The starting design was a nanobody set against a DUF2110 family protein from a Nitrososphaeria archaeon, with CDR2 on a target helix and CDR3 running along a strand toward another helix.

Target sequence: MLVIWVPGEKHDKVLSRILSDDLASRASVISRDAKLLTGREGYYIRVMGTEEQETRAKELVGEDGRVVTGAELEEVVKALKEEDERSLSGMGLLFGGG

Starting nanobody: QVQLQESGGGLVQPGGSLRLSCAASGRTSGTIATSWFRQAPGKEREFVAVALWGSGSTFYADSVQGRFTVSRDDAKNTVYLQMNSLKPEDTAVYYCAIEIEIGALGSIRYWGQGTQVTVSS

The two are predicted to dock like this:
């Protein structure tokens, strides 16, 4: 799994490169406003695929973003997991809550 | 799931114009991008253009920059590729693709079946 942070002005450029590349675009790609996940400015782009696909995506980012690691990566992963849990609950997997 | 149908291809003289259409049917909520690719005989498929859904930003391969334009009609759930100043080198089967995000689970790409564009004097 690869998570990239990009400044807001670079988001469309980086996302388009990944989606335009024949190898990287075969990976699963999502992006999120960083403020909503961790309170930071900018965007996170998560690329999930084979090692080759993720390596290619990292190359395409170049100097326009940074690879997210450590505690920041843990925050992003946790926030995305919580987002999915809320979406599944809202879509009809309701358990005696509330 | 999504089905894509390209149309508008054909035979055109060099310097001419064509407009390709990519009509989407099925569930398209969560669309993040629509792209055009092309493949000439004996060559690898290559990127032509992409339109990002959220921002409306468009990006083009260097070989078509300034000649091709992507646009969309949300009411018809259709994306267009306007191709101007066509050259013999533009001869290919053109494919549209749609990238759809399903929450934080990931994304899925769907492809159309393609439409032939032939530029010949």
């Amino acid at each position: 799994m690869l998570v990239i942070w990009v400044p807001g002005e670079k988001h469309d450029k980086v996302l388009s490169r990944i989606l335009s590349d024949d190898l990287a675009s075969r990976a699963s790609v999502i992006s999120r406003d960083a403020k909503l996940l961790t309170g930071r400015e900018g965007y996170y782009i998560r690329v999930m695929g084979t090692e080759e696909q993720e390596t290619r995506a990292k190359e395409l980012v170049g100097e326009d973003g940074r690879v997210v690691t450590g505690a920041e990566l843990e925050e992003v992963v946790k926030a995305l997991k919580e987002e999915d849990e809320r979406s599944l609950s809202g879509m009809g997997l309701l358990f005696g809550g509330g | 799931q999504v089905q894509l149908q390209e149309s508008g291809g054909g035979l055109v003289q060099p310097g001419g114009s064509l407009r390709l259409s990519c009509a989407a049917s099925g569930r398209t909520s969560g669309t993040i991008a629509t792209s055009w690719f092309r493949q000439a005989p004996g060559k690898e498929r290559e990127f032509v253009a992409v339109a990002l859904w959220g921002s409306g930003s468009t990006f083009y391969a260097d070989s078509v920059q300034g000649r091709f334009t992507v646009s969309r009609d949300d009411a018809k759930n259709t994306v267009y590729l306007q191709m101007n100043s066509l050259k013999p080198e533009d001869t290919a089967v053109y494919y549209c693709a749609i990238e759809i995000e399903i929450g934080a689970l990931g994304s899925i790409r769907y492809w159309g079946q393609g439409t032939q564009v032939t530029v010949s004097s």

Every structure and effect on binding described here came from computation, and none was measured. Numbering is sequential along each chain, with no antibody scheme.

In CDR2, Leu52, Ser55, Ser57 and Phe59 gathered around target Asp12. In CDR3, Glu101 formed a salt bridge with target Arg32, Ser107 hydrogen-bonded to the strand, and Ala104 and Leu105 reached target Asp84. From the framework, Arg45 paired with target Asp22 and Phe47 rested on target Ser20. This design was the initial template, meaning the best design so far, into which each variant's mutations were introduced.

Val50Pro, in CDR2, was expected to reduce affinity sharply. Val50 had only grazed target Ser16 and Ser20, yet the variant could not be placed reliably. Proline lacks a backbone NH and restricts the chain, so it may have distorted the base of the loop.

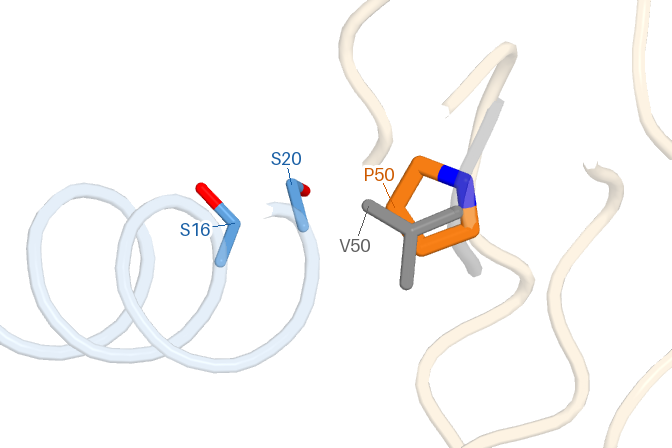
Val50Pro overlaid on the template's pose near target Ser16 and Ser20, with the old side chain gray, the new one orange and target residues blue. These views use one predicted model apiece and draw its polar contacts as dashes; the discussion ignores those that don't recur across predictions.

Ser107Val, in CDR3, also brought a large predicted loss of affinity. Ser107 had bonded through its backbone to target Ser28 and through its hydroxyl to the backbone of target Val29. Valine has no hydroxyl and adds a branch beside the strand, which may explain why no convincing binding mode emerged.

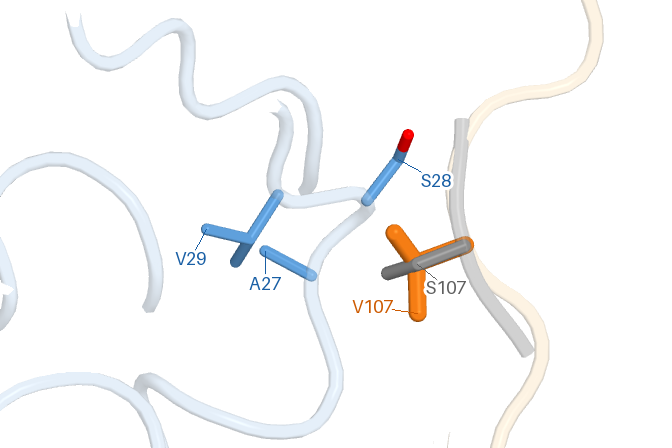
Ser107Val beside target Ala27, Ser28 and Val29.

Gly103Ala/Leu105Ser left expected affinity about the same. Binder residue 103 lost its backbone hydrogen bond to target Arg32, while residue 105 traded packing against target Asp84 for backbone bonds to target Arg46 and Asp84. These CDR3 changes may have offset each other, and neither was kept.

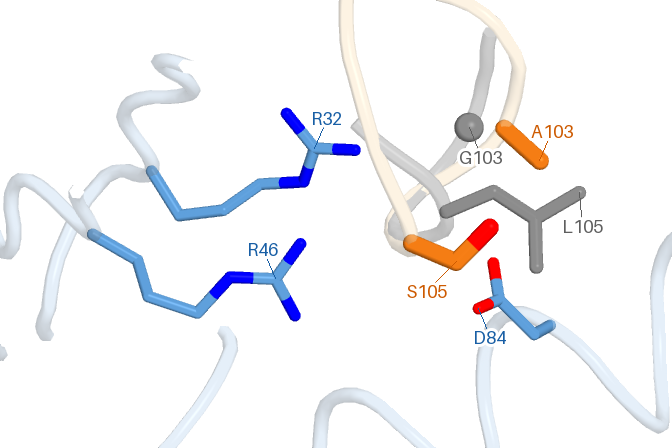
Gly103Ala/Leu105Ser with target Arg32, Arg46 and Asp84.

With Gly54Ser/Leu105Asp, predicted affinity again hardly moved, and the template stayed. Binder residue 54 had no lasting contact in either form. Asp105 made a backbone bond to target Arg46 but put its negative charge near target Asp84, and binder Gly103 lost its bond to target Arg32.

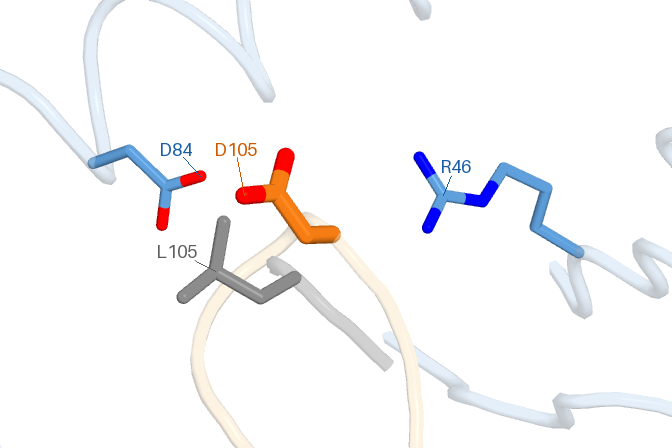
Leu105Asp next to target Arg46 and Asp84.

Ser55Lys was expected to reduce affinity. The serine had hydrogen-bonded to target Asp12, whereas the lysine found no steady partner. A positive charge near an aspartate looks attractive on paper, but this side chain was probably too long and flexible to replace a short, well-placed hydroxyl.

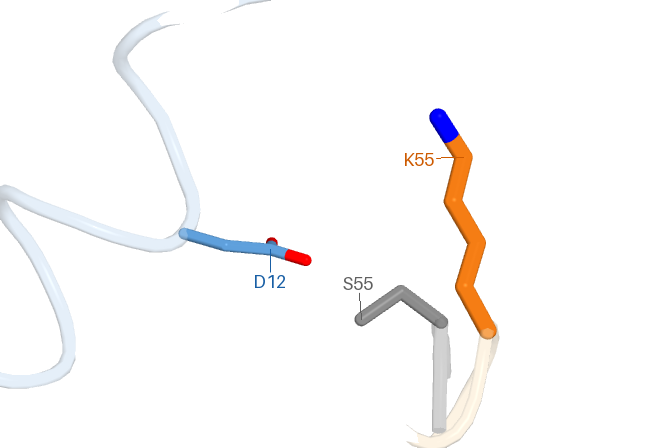
Ser55Lys near target Asp12.

For Phe59Tyr/Ala104Val, the prediction was much weaker binding, with no dependable pose. Phe59 had covered target Asp12, Lys13 and Ser16. Ala104 had sat against target Leu80 while its backbone bonded to target Arg46 and Asp84. Both mutations added bulk, so crowding at either site was plausible.

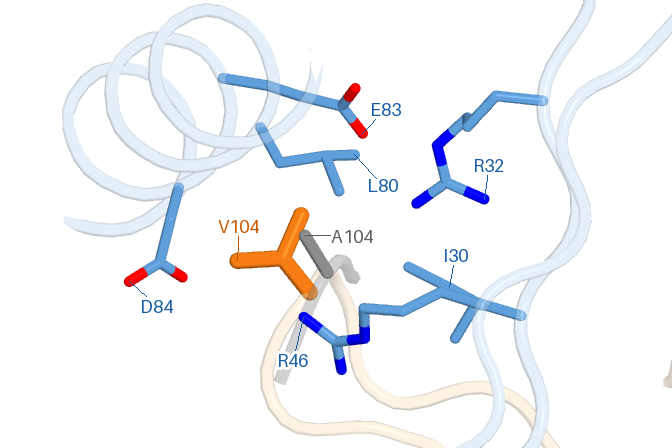
Ala104Val among target Arg46, Leu80, Glu83 and Asp84.

Leu105Glu/Ser107Lys lowered expected affinity steeply and left the binding geometry unresolved. Glutamate brought an acid to where leucine had met target Asp84, and lysine removed the hydroxyl that held the backbone of target Val29. Since binder position 105 had already accepted aspartate, Ser107Lys was the likelier cause.

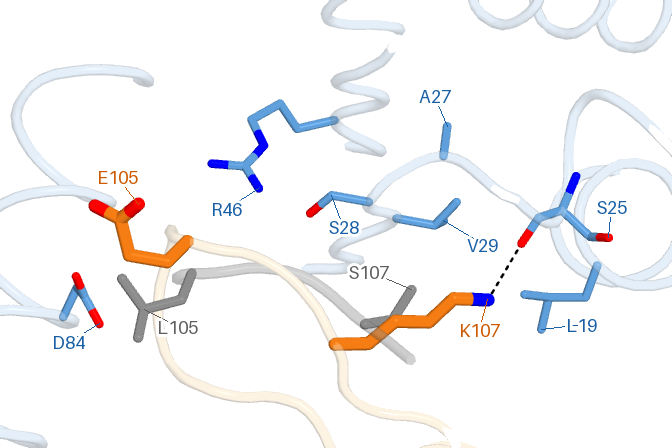
Leu105Glu/Ser107Lys with target Ser28, Val29, Arg46 and Asp84.

Leu52Trp/Phe59Ser was likewise expected to reduce affinity greatly. Leu52 had nestled against target Asp12 and Leu15, with Phe59 on the same helix. Enlarging one residue while shrinking the other may have spoiled the fit of CDR2, though there was no trustworthy pose to confirm it.

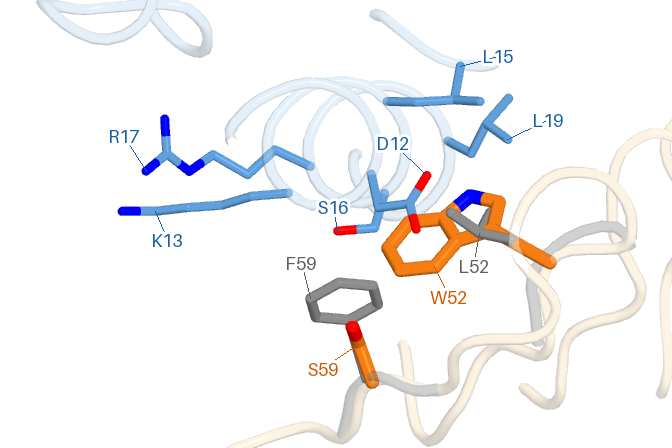
Leu52Trp/Phe59Ser overlaid on the template's pose by target Asp12, Lys13, Leu15 and Ser16.

Glu99Lys/Gly103Ser was expected to enhance affinity and became the template. Lys99 retained the glutamate's contact with target Leu19, added packing against target Val29, and hydrogen-bonded to the backbone of target Ser25 and Ala27. Backbone carbonyls need a donor, which lysine supplies and glutamate cannot. Ser103 bonded to target Asp84 in place of glycine's backbone bond to target Arg32, so either mutation could have contributed. Nearby, binder Ala104 gained contact with target Glu83 but lost its bond to target Arg46.

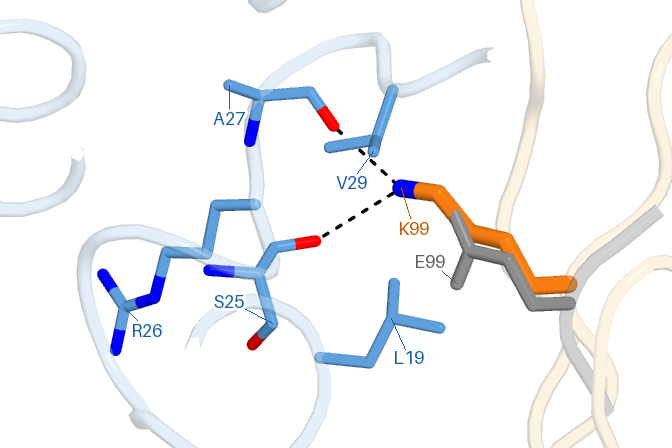
Glu99Lys with target Leu19, Ser25, Ala27 and Val29.

Val50Thr/Ser57His made no appreciable difference to predicted affinity and was not carried forward. Thr50 gained a hydrogen bond to target Ser20, while His57 preserved the bond to target Asp12 without the serine's packing. Binder Ala104 also lost its backbone bond to target Asp84, so gains and losses may have cancelled.

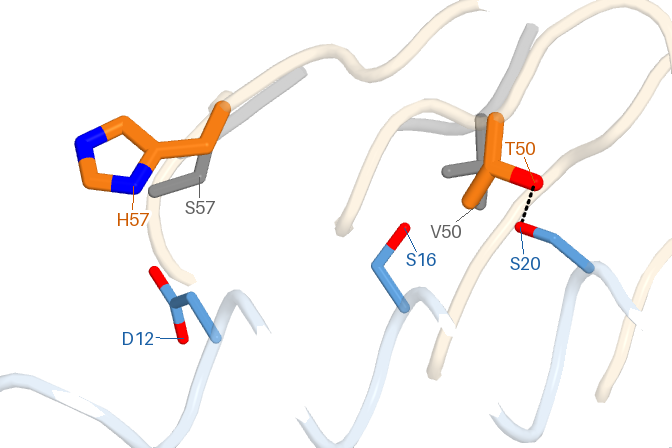
Val50Thr/Ser57His facing target Asp12, Ser16 and Ser20.

Expected affinity fell with Ser55Gly/Leu105Gly. Gly55 could not hold the hydrogen bond to target Asp12, and Gly105 kept its backbone bond to target Arg46 but no longer lay against target Asp84. Neighboring Ala104 lost contacts too, perhaps because glycine loosened the binder loop.

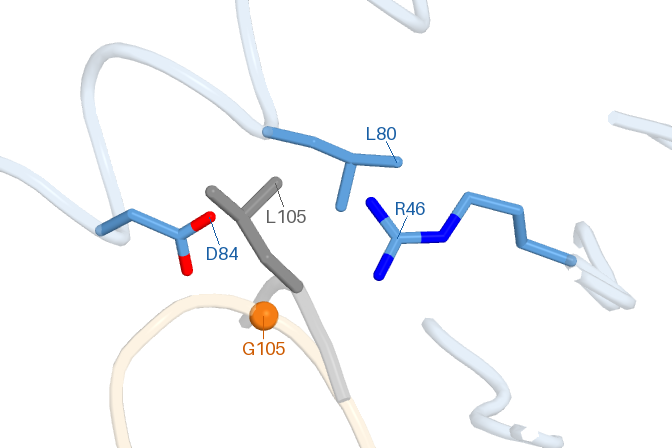
Leu105Gly beside target Arg46, Leu80 and Asp84.

Leu52Gln alone was enough for a large predicted drop in affinity, and no reliable complex was obtained. The leucine had lain against target Asp12 and Leu15. A polar amide of similar size was a poor substitute, suggesting that this patch of helix needed a hydrophobic partner.

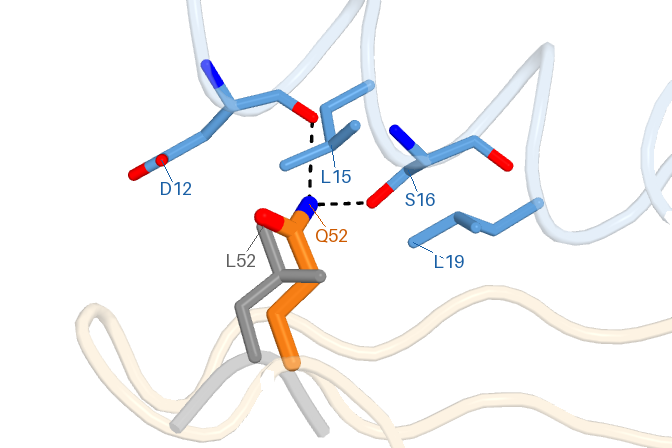
Leu52Gln with target Asp12, Leu15, Ser16 and Leu19.

Phe59Tyr/Leu105Tyr was expected to reduce affinity. Tyr59 kept the phenylalanine's contacts, and Tyr105 spread over target Arg46, Lys81 and Asp84 with added hydrogen bonds, so the contacts did not explain the loss. The survival of the pose with Tyr59 did hint that Ala104Val had been the more disruptive half of Phe59Tyr/Ala104Val.

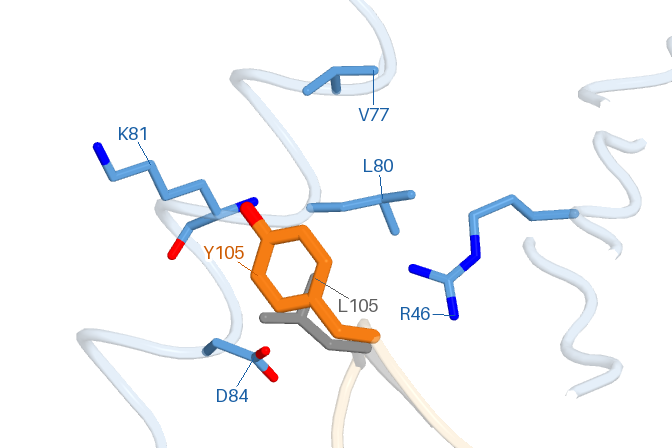
Leu105Tyr among target Arg46, Leu80, Lys81 and Asp84.

Phe59Leu raised expected affinity and joined the template. Leucine touched target Ser16 but gave up the ring's contacts with target Asp12 and Lys13. Binder Val50 now packed against target Ser16 and binder Leu105 against target Leu80, although the binder's Ser57 and Ala104 lost hydrogen bonds. The smaller side chain may have let the nanobody settle more comfortably on the helix.

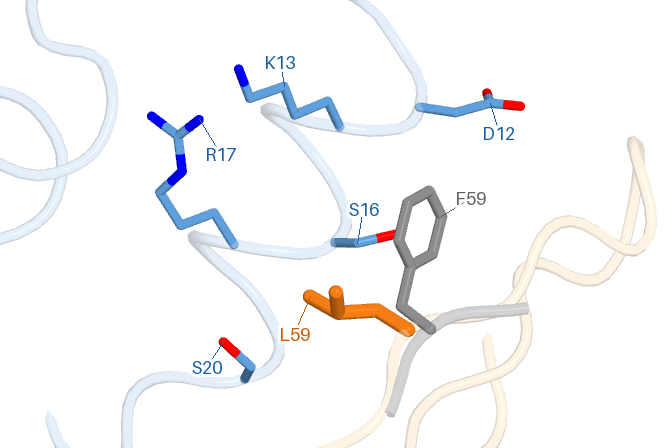
Phe59Leu over target Asp12, Lys13 and Ser16.

A severe reduction in affinity was predicted for Ser55Arg/Glu101Trp, whose position on the target was uncertain. The pair removed both the hydroxyl that bonded to target Asp12 and the glutamate that lay across target Ile30 and paired with target Arg32. Either loss, or the extra bulk, could have been responsible.

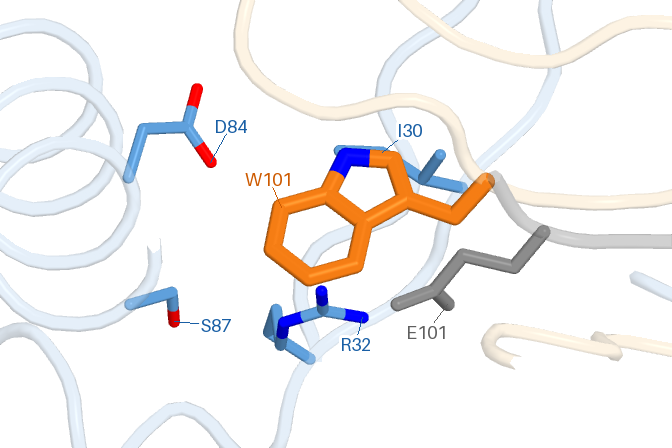
Glu101Trp near target Ile30, Arg32, Asp84 and Ser87.

Ile32Val/Gly106Pro was also expected to weaken binding greatly, and it yielded no credible pose. Binder Ile32, in CDR1, had only brushed target Leu15, Leu19 and Val29, while Gly106 had skimmed target Ser28, Ile30 and Arg46. Proline may have forced CDR3 out of shape, but its effect was not isolated.

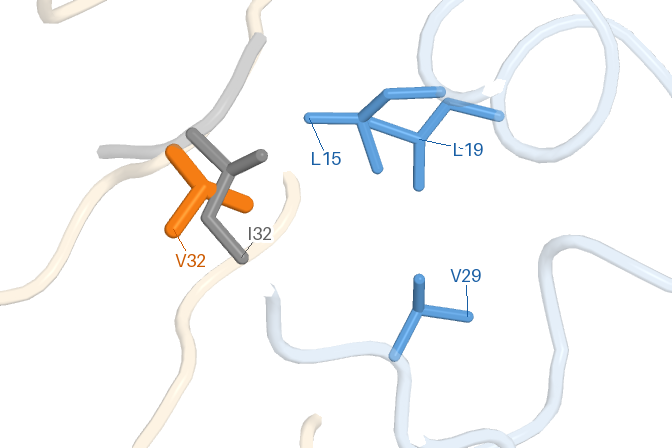
Ile32Val with target Leu15, Leu19 and Val29.

Ser55Tyr/Leu59Thr cut predicted affinity heavily. Tyr55 leaned on target His11 instead of bonding to target Asp12, and Thr59 replaced packing against target Ser16 with a hydrogen bond. Binder Leu105 also came away from target Leu80. The new contacts apparently did not make up for the old ones.

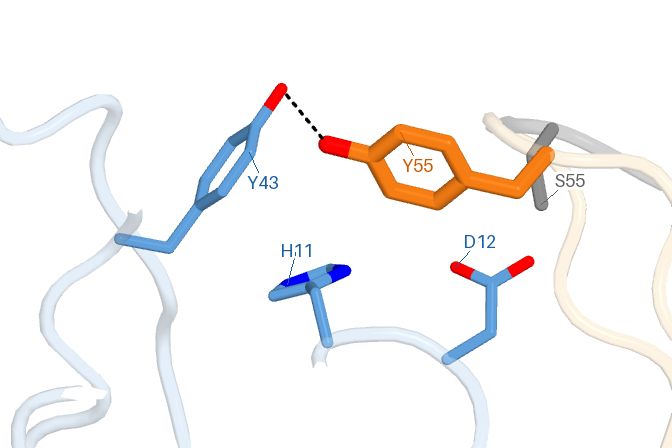
Ser55Tyr beside target His11, Asp12 and Tyr43.

For Ile32Phe/Ser103Tyr, expected affinity was far below the template's. Binder Phe32 remained marginal at the interface, while Tyr103 reached beyond the serine's light contacts to target Ser87 and Met91. The binder's Ala104 and Leu105 lost packing against target Leu80, Glu83 and Asp84, as though added bulk had levered the loop off that helix.

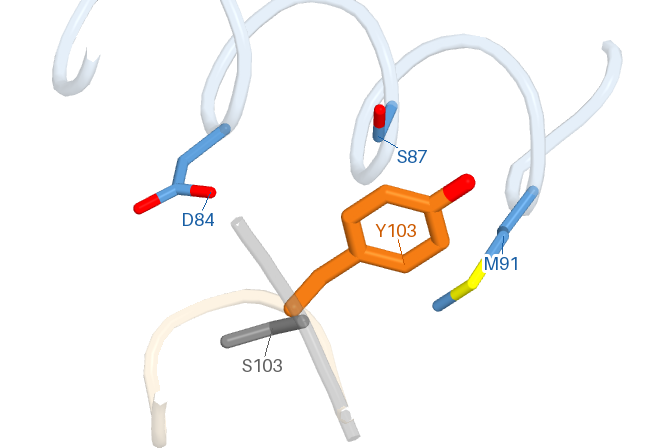
Ser103Tyr with target Asp84, Ser87 and Met91.

Lys99Arg/Leu105Lys was expected to enhance affinity and was kept. Arg99 preserved the packing against target Leu19 and the bonds to the backbone of target Ser25 and Ala27. Lys105 let go of target Leu80 but stayed against target Asp84, where a positive charge was plausibly helpful, though no salt bridge appeared. Binder Ala104 picked up target Leu80 and regained its backbone bond to target Arg46. The benefit could not be assigned to either mutation alone.

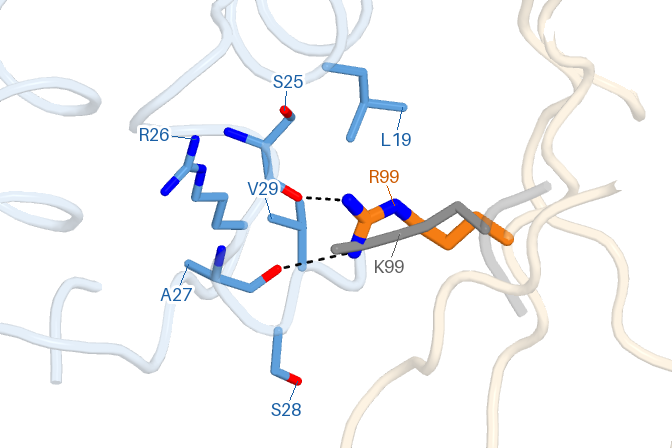
Lys99Arg among target Leu19, Ser25, Arg26 and Ala27.

That variant was the best overall, with a confidently modelled interface and far higher expected affinity than the start. Its net mutations were Phe59Leu/Glu99Arg/Gly103Ser/Leu105Lys.

Final nanobody: QVQLQESGGGLVQPGGSLRLSCAASGRTSGTIATSWFRQAPGKEREFVAVALWGSGSTLYADSVQGRFTVSRDDAKNTVYLQMNSLKPEDTAVYYCAIRIEISAKGSIRYWGQGTQVTVSS

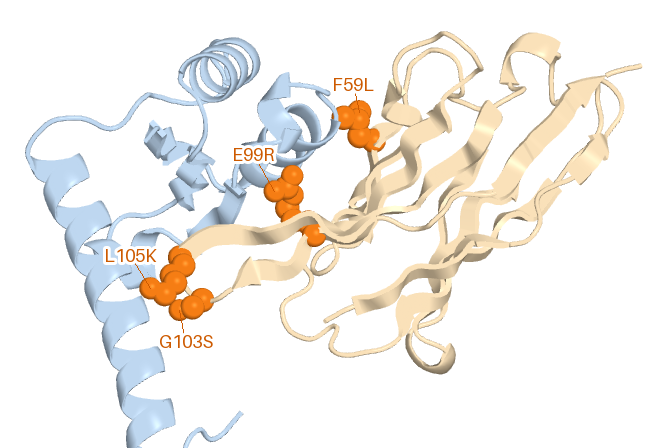
The final complex, with the target pale blue, the binder pale orange and side chains that differ from the start as orange spheres.

Against the helix carrying target Asp12, the predictions favored modest side chains on the binder: leucine at 52 and 59, a hydrogen-bonding serine at 55, and valine or threonine at 50. In CDR3, the preferred designs had a long, positive donor at 99 for the backbone of target Ser25 and Ala27, Glu101 opposite target Arg32, and small residues at 103, 104, 106 and 107, notably Ser107 against the strand. Binder position 105 was more permissive, with lysine in the best design, although variants carrying glycine or tyrosine there fared worse.

The predictions went against proline at binder position 50, a polar residue at 52, and loss of the serine at 55 or 107. Every variant that introduced an aromatic residue as large as phenylalanine also fell behind, even when it added contacts, though each carried another mutation. On the whole, they favored a close fit and hydrogen bonds to the target's backbone over extra bulk.